The target is a putative nucleic-acid-binding protein from the cyanobacterial order Chroococcales, and the sequence used here may be just one domain of it. Its binding site spans helices, loops and a short strand, mixing hydrophobic patches with charged side chains.

Target sequence: MTFALDTNVLIRYIIQDDPEQAQKASEAIEQLTAQKQGFISCIVLCELNWVLKTAYKISKNDRVATLQRIFSVPAFDIEQLDCCVKALRRYEKGQADFSDYLIQQIAEQHGYKNLLTFDQKAFRETGFQSASQ

The starting design is a 68-residue minibinder: SKEETLEALEKLYAETAVLQNKEIHGAKTIGDILSLKETFDFSEDSEAFKLNKILRRISKAIIKLKAQ

This is the structural model for those sequences.
């Protein structure tokens, strides 16, 4: 493991809208290997999707494809990769936000069957019943 | 020996990577993978994901053996 990747580093590498920062991001990312990985947390993945959607107006299909490609890079050490892959499949087909599916997948992995939420889309999409006690 | 085991693991990694590259249309660098225009199946039951998991296991074995 070499270092953890910030959302902004990934944005500069993917979007290339700042040539100097894109070059620096490329130098850092392209040194990574399957044996000297860069760590990407769940928080970074959720933030990346949100920034691509809101700041860059990238379509859902293209954001799903981008995350899928990130998950497939062996040089990236993805936090909770199995949960992320399952969440992305649900996100592609559903109407809730990616983070809602990821919260649900991680909760299930830890043995929690009920998702408490005020978010009507998340409630309807997850297959969990929201419990209000 | 340790050296023979490392050579075998590195060969297995390379052979497995060739198989995964077919599933992701021959992309070789991180930049190639992230810029792909063609879609591929990376669901939990896809061949690409299964090969990805194998590559990651081989890499962990190599790291562990080198640390001995």
């Amino acid at each position: 493991m070499t270092f953890a990747l910030d959302t902004n580093v990934l944005i500069r590498y993917i979007i290339q809208d700042d040539p100097e920062q894109a070059q620096k991001a490329s130098e850092a990312i392209e040194q990574l290997t399957a044996q000297k990985q860069g760590f990407i947390s769940c928080i970074v993945l959720c933030e990346l999707n949100w920034v691509l959607k809101t700041a860059y107006k990238i379509s859902k299909n293209d954001r799903v494809a981008t995350l899928q490609r990130i998950f497939s890079v062996p040089a990236f050490d993805i936090e909770q990769l199995d949960c992320c892959v399952k969440a992305l499949r649900r996100y592609e087909k559903g109407q809730a936000d990616f983070s809602d599916y990821l919260i649900q997948q991680i909760a299930e992995q830890h043995g929690y069957k009920n998702l408490l939420t005020f978010d009507q889309k998340a409630f309807r999409e997850t297959g969990f019943q929201s419990a209000s006690q | 020996s340790k050296e023979e085991t490392l050579e075998a693991l590195e060969k297995l990694y390379a052979e497995t990577a060739v198989l995964q590259n077919k599933e992701i249309h021959g992309a070789k660098t991180i930049g190639d993978i992230l810029s792909l225009k063609e879609t591929f199946d990376f669901s939990e039951d896809s061949e690409a994901f299964k090969l990805n998991k194998i590559l990651r296991r081989i890499s962990k074995a190599i790291i562990k053996l080198k640390a001995q």

The binder's second helix lays Ile30, Ile33 and Leu34 against a surface that includes target Tyr13, Ile70 and Val73. The following loop places Phe40 and Phe42 near target Gln68 and Ser72. From the third helix, Lys53 forms a salt bridge with target Asp82, and Arg56 hydrogen-bonds to the target's backbone. All structures and changes in binding described here are predictions, not measurements.

Mutating phenylalanine 40 to tyrosine gives a variant that ranks far worse than the start. Phe40 rests against target Gln68, Arg69 and Ser72, with a backbone hydrogen bond to Gln68. Tyrosine adds only a hydroxyl, yet the variant cannot be placed reliably on the target, so its contacts offer no explanation.

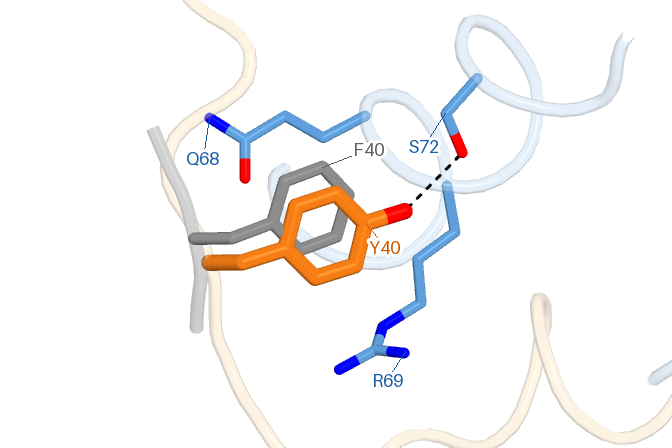
Phenylalanine 40 to tyrosine near target Gln68, Arg69 and Ser72, with the old side chain in gray, the new one in orange and target residues in blue, as in all close-ups. Throughout, dashed lines are the polar contacts of just the one model drawn; the text goes by what most predictions agree on, which may be fewer bonds.

Changing glutamine 20 to tyrosine and phenylalanine 40 to aspartate reduces predicted binding. In the first helix, Tyr20 improves on glutamine's glancing contact, lying against target Pro74 and hydrogen-bonding to the backbone of Ser72. Asp40, however, makes no lasting contact, and binder Phe42 loses target Phe71 and Val85. Replacing a ring with a small charged group may loosen the loop.

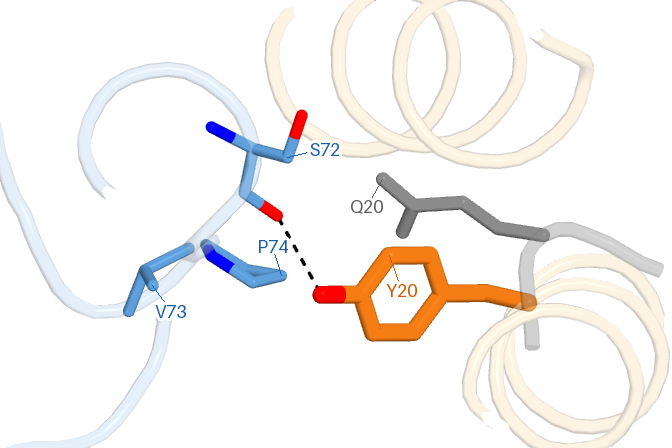
Glutamine 20 to tyrosine beside target Ser72, Val73 and Pro74.

With serine 43 changed to asparagine, predicted binding is greatly reduced. Ser43 sits in the loop against target Arg89. No dependable arrangement emerges with the larger amide, and the cause is unclear.

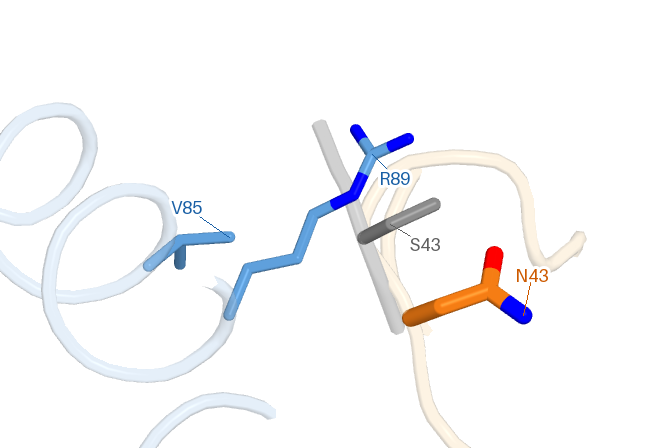
Serine 43 to asparagine near target Val85 and Arg89.

Leucine 36 to asparagine ranks better and becomes the best design so far. This loop residue keeps its backbone hydrogen bond to target Arg69 and now also packs against it. Binder Ile24 gains a backbone hydrogen bond to the same arginine, while Phe40 loses touch with target Ser72. A polar amide may suit a loop beside this charged residue better than leucine does.

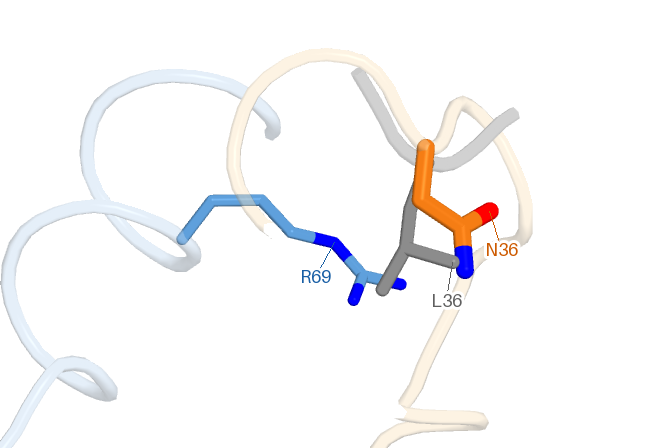
Leucine 36 to asparagine next to target Arg69.

On that background, phenylalanine 40 to tyrosine together with phenylalanine 49 to tyrosine is expected to hurt. Tyr40 keeps its packing and gains a backbone hydrogen bond to target Gln68. Tyr49, in the third helix, stays on target Leu81 and Val85 and hydrogen-bonds to Asp82. These contacts look favorable and do not account for the decline.

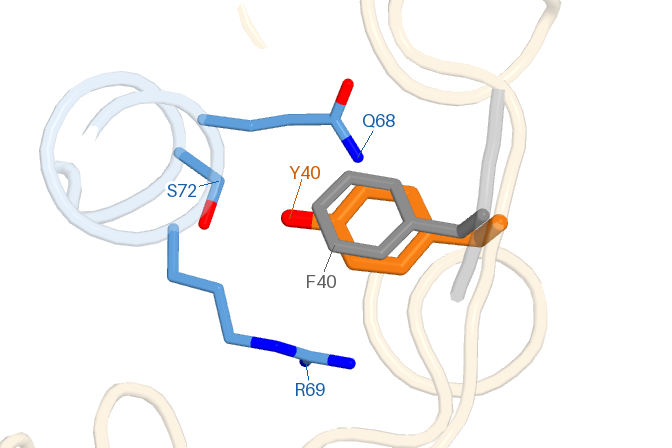
Phenylalanine 40 to tyrosine alongside target Gln68, Arg69 and Ser72.

Phenylalanine 40 to isoleucine with serine 43 to aspartate leaves predicted binding about unchanged. Ile40 holds target Gln68 through packing and a backbone hydrogen bond but no longer reaches Arg69. Asp43 adds a salt bridge to target Arg89, which may offset the lost packing.

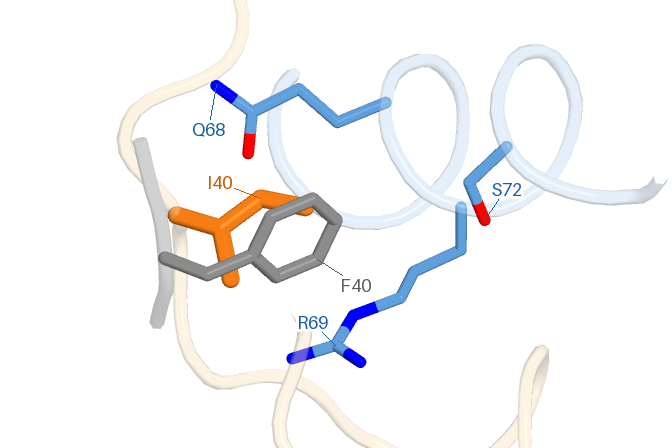
Isoleucine replacing phenylalanine 40 near target Gln68, Arg69 and Ser72.

The variant carrying leucine 34 to asparagine and glutamate 44 to valine ranks far worse. Leu34 had nestled among target Tyr13, Arg69, Ile70 and Phe76, while Glu44, in the loop, formed a salt bridge with target Lys86. The modelled complex is now too uncertain to interpret. An amide is probably a poor match for that largely hydrophobic pocket, though either mutation could contribute.

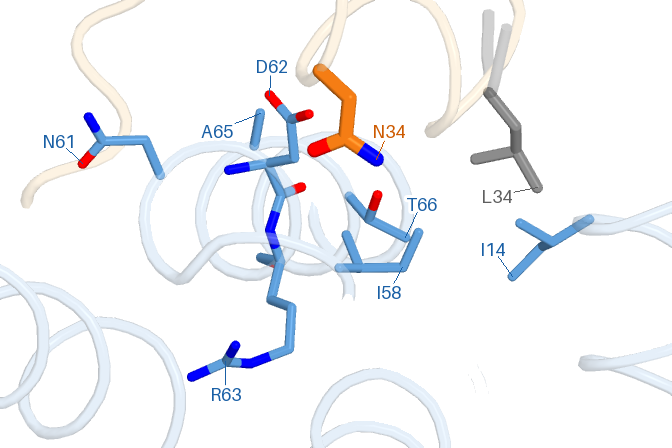
Leucine 34 to asparagine, with the variant overlaid on the earlier design's pose and target Ile14, Ile58, Asn61, Asp62, Arg63, Ala65 and Thr66 drawn.

Predicted binding falls sharply with aspartate 41 to glycine and phenylalanine 49 to lysine. Asp41 had no persistent contact, whereas Phe49 covered target Leu81, Asp82 and Val85. The variant finds no trustworthy placement. Lysine may cover that patch poorly, and glycine may make the loop too flexible.

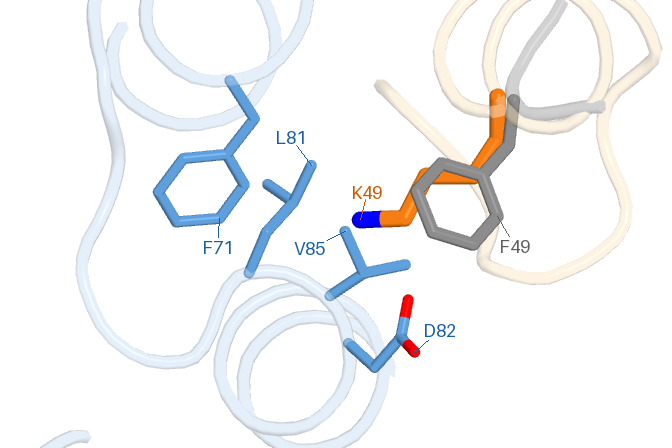
Phenylalanine 49 to lysine near target Phe71, Leu81, Asp82 and Val85, with the variant overlaid on the earlier design's pose.

Histidine 25 to proline, combined with asparagine 36 back to leucine, ranks much worse. Loop position 25 only grazes target Arg69 before and after, and Leu36 keeps the contacts asparagine made there. Elsewhere, binder Ile33 takes over from Ile24 in hydrogen-bonding to Arg69, and the salt bridge from binder Glu44 to target Lys86 disappears. Proline's rigid backbone may add to the cost of undoing a helpful mutation.

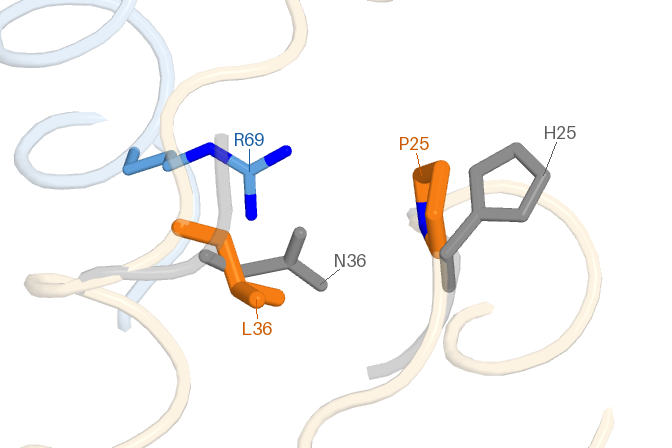
Asparagine 36 to leucine and histidine 25 to proline around target Arg69.

Glutamine 20 to phenylalanine plus phenylalanine 49 to tyrosine improves predicted binding, and both join Asn36 in the best design so far. Phe20 trades a hydrogen bond to the backbone of target Ser72 for packing on Ser72 and Pro74; proline makes a good partner for an aromatic ring. Tyr49 stays on target Val85 and hydrogen-bonds to Asp82, though it leaves Leu81. Neither mutation can be credited alone.

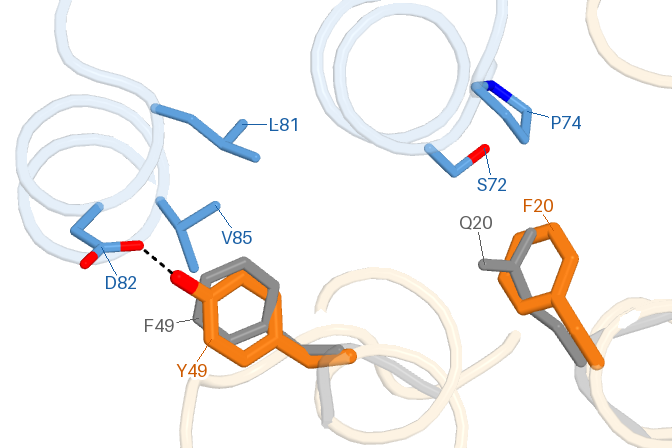
Phenylalanine 49 to tyrosine and glutamine 20 to phenylalanine, with target Ser72, Pro74, Leu81, Asp82 and Val85.

Phenylalanine 20 to threonine with leucine 55 to tryptophan is expected to hurt badly. Thr20 loses steady contact with the target. Trp55, in the third helix, reaches target Ala34 and Pro74, where leucine only brushed Pro74. Meanwhile binder Ile30 loses target Ala75 and Phe76, and Ile33 loses Val73, suggesting that the second helix is seated less well.

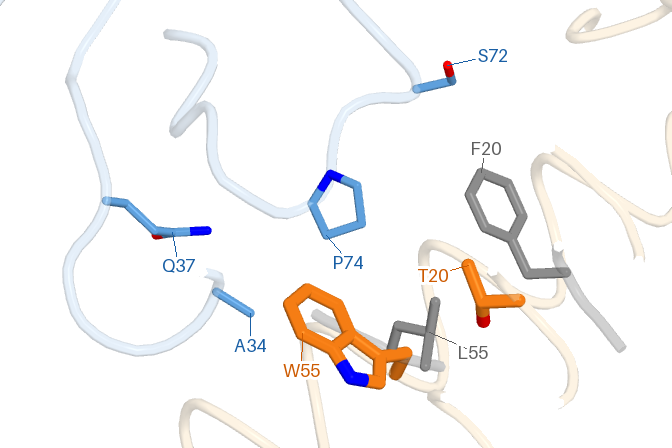
Leucine 55 to tryptophan and phenylalanine 20 to threonine, with target Ala34, Gln37, Ser72 and Pro74.

Mutating isoleucine 33 to glutamate and serine 59 to isoleucine makes little difference to the ranking. Glu33 gives up target Val73 but forms a salt bridge with Arg69. Ile59, in the third helix, keeps target Ala34 and swaps a hydrogen bond to Gln35 for packing against it. These exchanges may roughly cancel.

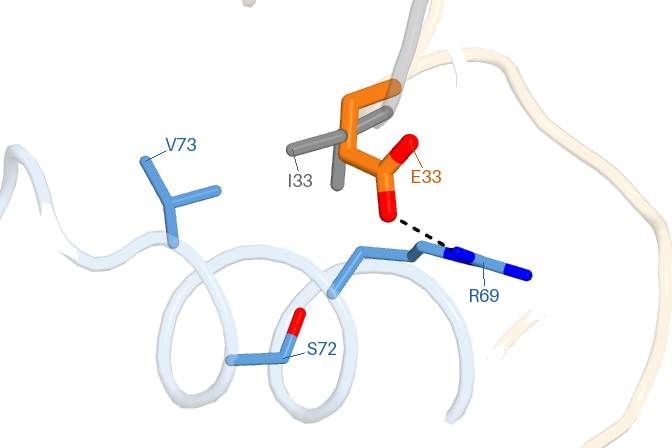
Isoleucine 33 to glutamate beside target Arg69, Ser72 and Val73.

Phenylalanine 40 to tyrosine paired with glutamate 44 to valine ranks better, and both carry forward into the best design so far. Tyr40 retains its hold on target Gln68 and now hydrogen-bonds to Ser72, a bond not seen in the earlier Tyr40 variants. Val44 keeps contact with target Lys86 and extends it to hydrophobic Val85. Both mutations appeared previously in variants that ranked worse, so their value seems to depend on the surrounding sequence.

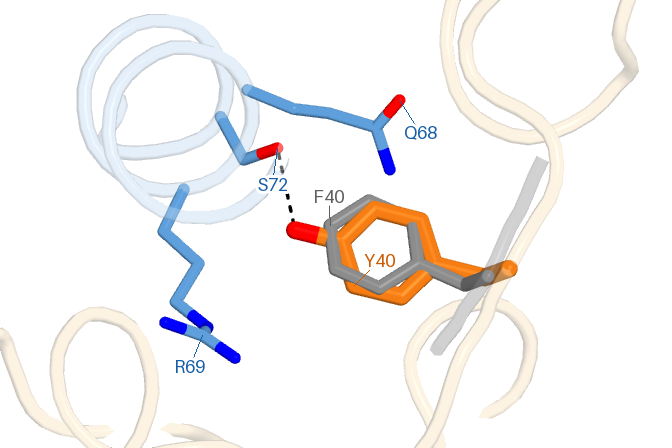
Tyrosine in place of phenylalanine 40, with target Gln68, Arg69 and Ser72.

Isoleucine 30 to methionine with lysine 53 to asparagine greatly reduces predicted binding. Ile30 had fitted among target Ile29, Leu32, Val73, Ala75 and Phe76, and Lys53 had paired with target Asp82. No convincing complex remains. Flexible methionine may fit the pocket less snugly, and neutral asparagine cannot form the salt bridge, but the two effects cannot be separated.

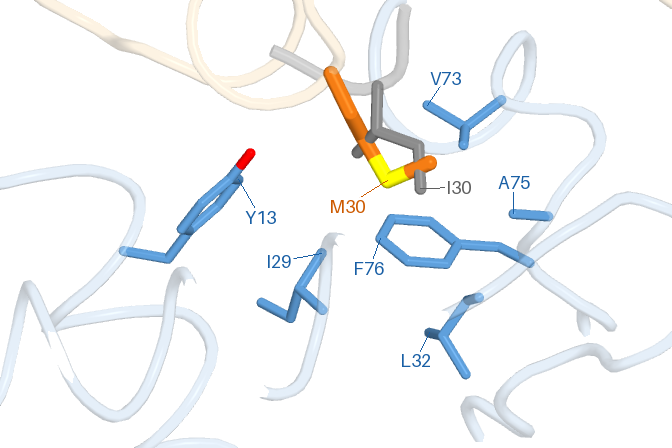
Isoleucine 30 to methionine among target Tyr13, Ile29, Leu32, Val73, Ala75 and Phe76.

After serine 43 to threonine and valine 44 to phenylalanine, predicted binding is essentially unchanged. Thr43 meets target Arg89 as serine did. Phe44 stays on target Lys86 while exchanging Val85 for Asp82, so the extra bulk appears to relocate contact without improving it.

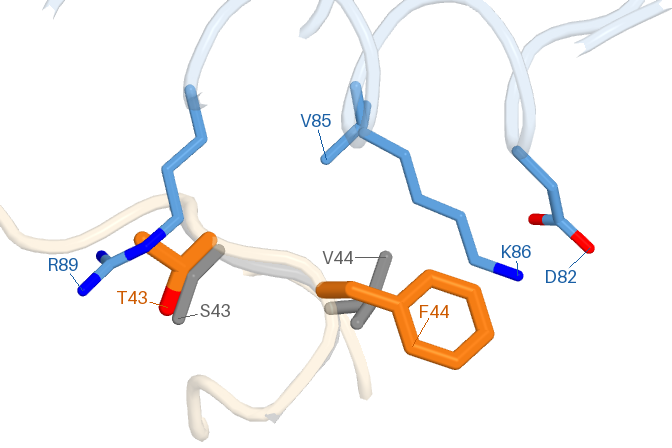
Valine 44 to phenylalanine and serine 43 to threonine, with target Asp82, Val85, Lys86 and Arg89.

Phenylalanine 20 to tyrosine together with asparagine 36 to histidine ranks worse. Tyr20 remains on target Pro74 but replaces packing on Ser72 with a hydrogen bond to its backbone. His36 preserves the backbone hydrogen bond to target Arg69, and binder Ile30 loses target Leu32. These modest shifts do not clearly explain the result.

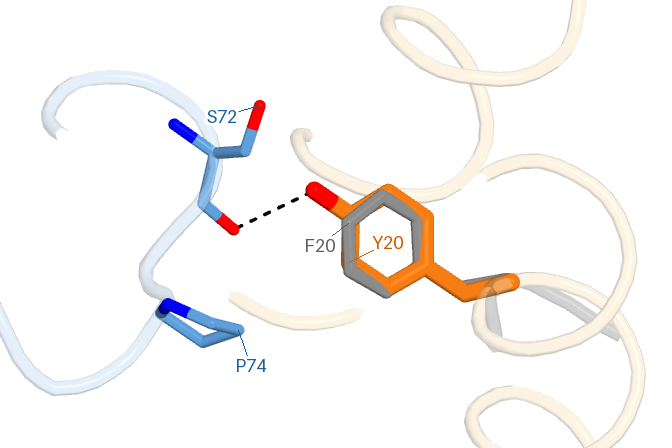
Phenylalanine 20 to tyrosine beside target Ser72 and Pro74.

Changing isoleucine 33 to leucine and tyrosine 40 to tryptophan is expected to hurt severely. Leu33 keeps target Val73 but loses Ser72. Trp40 retains the backbone hydrogen bond to target Gln68, but shifts its packing to Arg69 and loses the bond to Ser72. Binder Ile30 and Leu34 also shed hydrophobic contacts, suggesting that the new shapes disturb the second helix's fit.

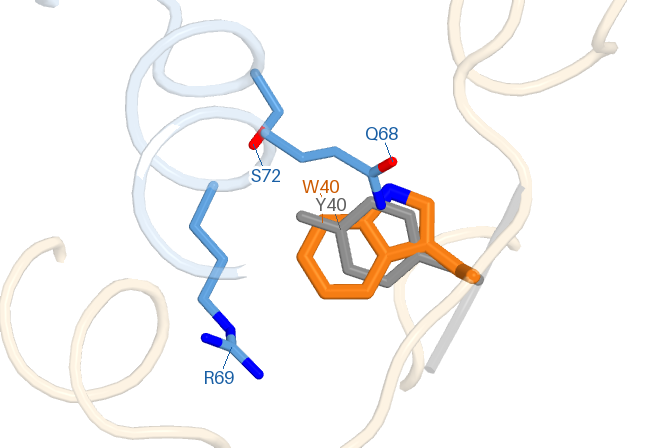
Tyrosine 40 to tryptophan near target Gln68, Arg69 and Ser72.

The best design overall carries Phe20, Asn36, Tyr40, Val44 and Tyr49. It ranks far better than the start, and its interface is predicted with confidence: SKEETLEALEKLYAETAVLFNKEIHGAKTIGDILSNKETYDFSVDSEAYKLNKILRRISKAIIKLKAQ

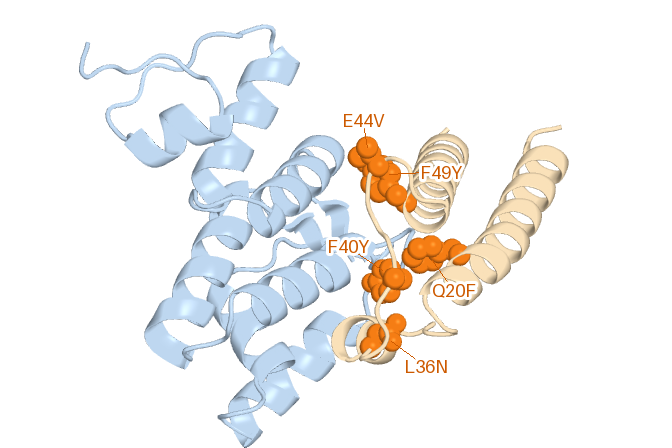
The whole final complex, with the target in pale blue, the binder in pale orange and side chains that differ from the start as orange spheres.

For this target, the predictions favor a hydrophobic core of binder Ile30 and Leu34 against the patch around target Val73 and Phe76, supported by Phe42 on target Phe71 and Val85. Around it, they favor phenylalanine at 20 against target Pro74, asparagine at 36 beside Arg69, and tyrosine at 49 linking Val85 with Asp82. Tyrosine at 40 fares well only in the setting where it hydrogen-bonds to target Ser72, alongside valine at 44. The best design also keeps the salt bridge from Lys53 to target Asp82, and hydrogen bonds from Asn52 and Arg56 to the target's backbone, although those two residues are never varied.

Binder positions 43, 44 and 59 appear more tolerant, but asparagine at 43 is disfavored. The predictions also caution against polar or charged replacements at 34 and 49 that remove the hydrophobic side chain, aspartate or tryptophan at 40, and proline or glycine at loop positions 25 and 41. Because those mutations all come in pairs, the evidence against each one is suggestive only.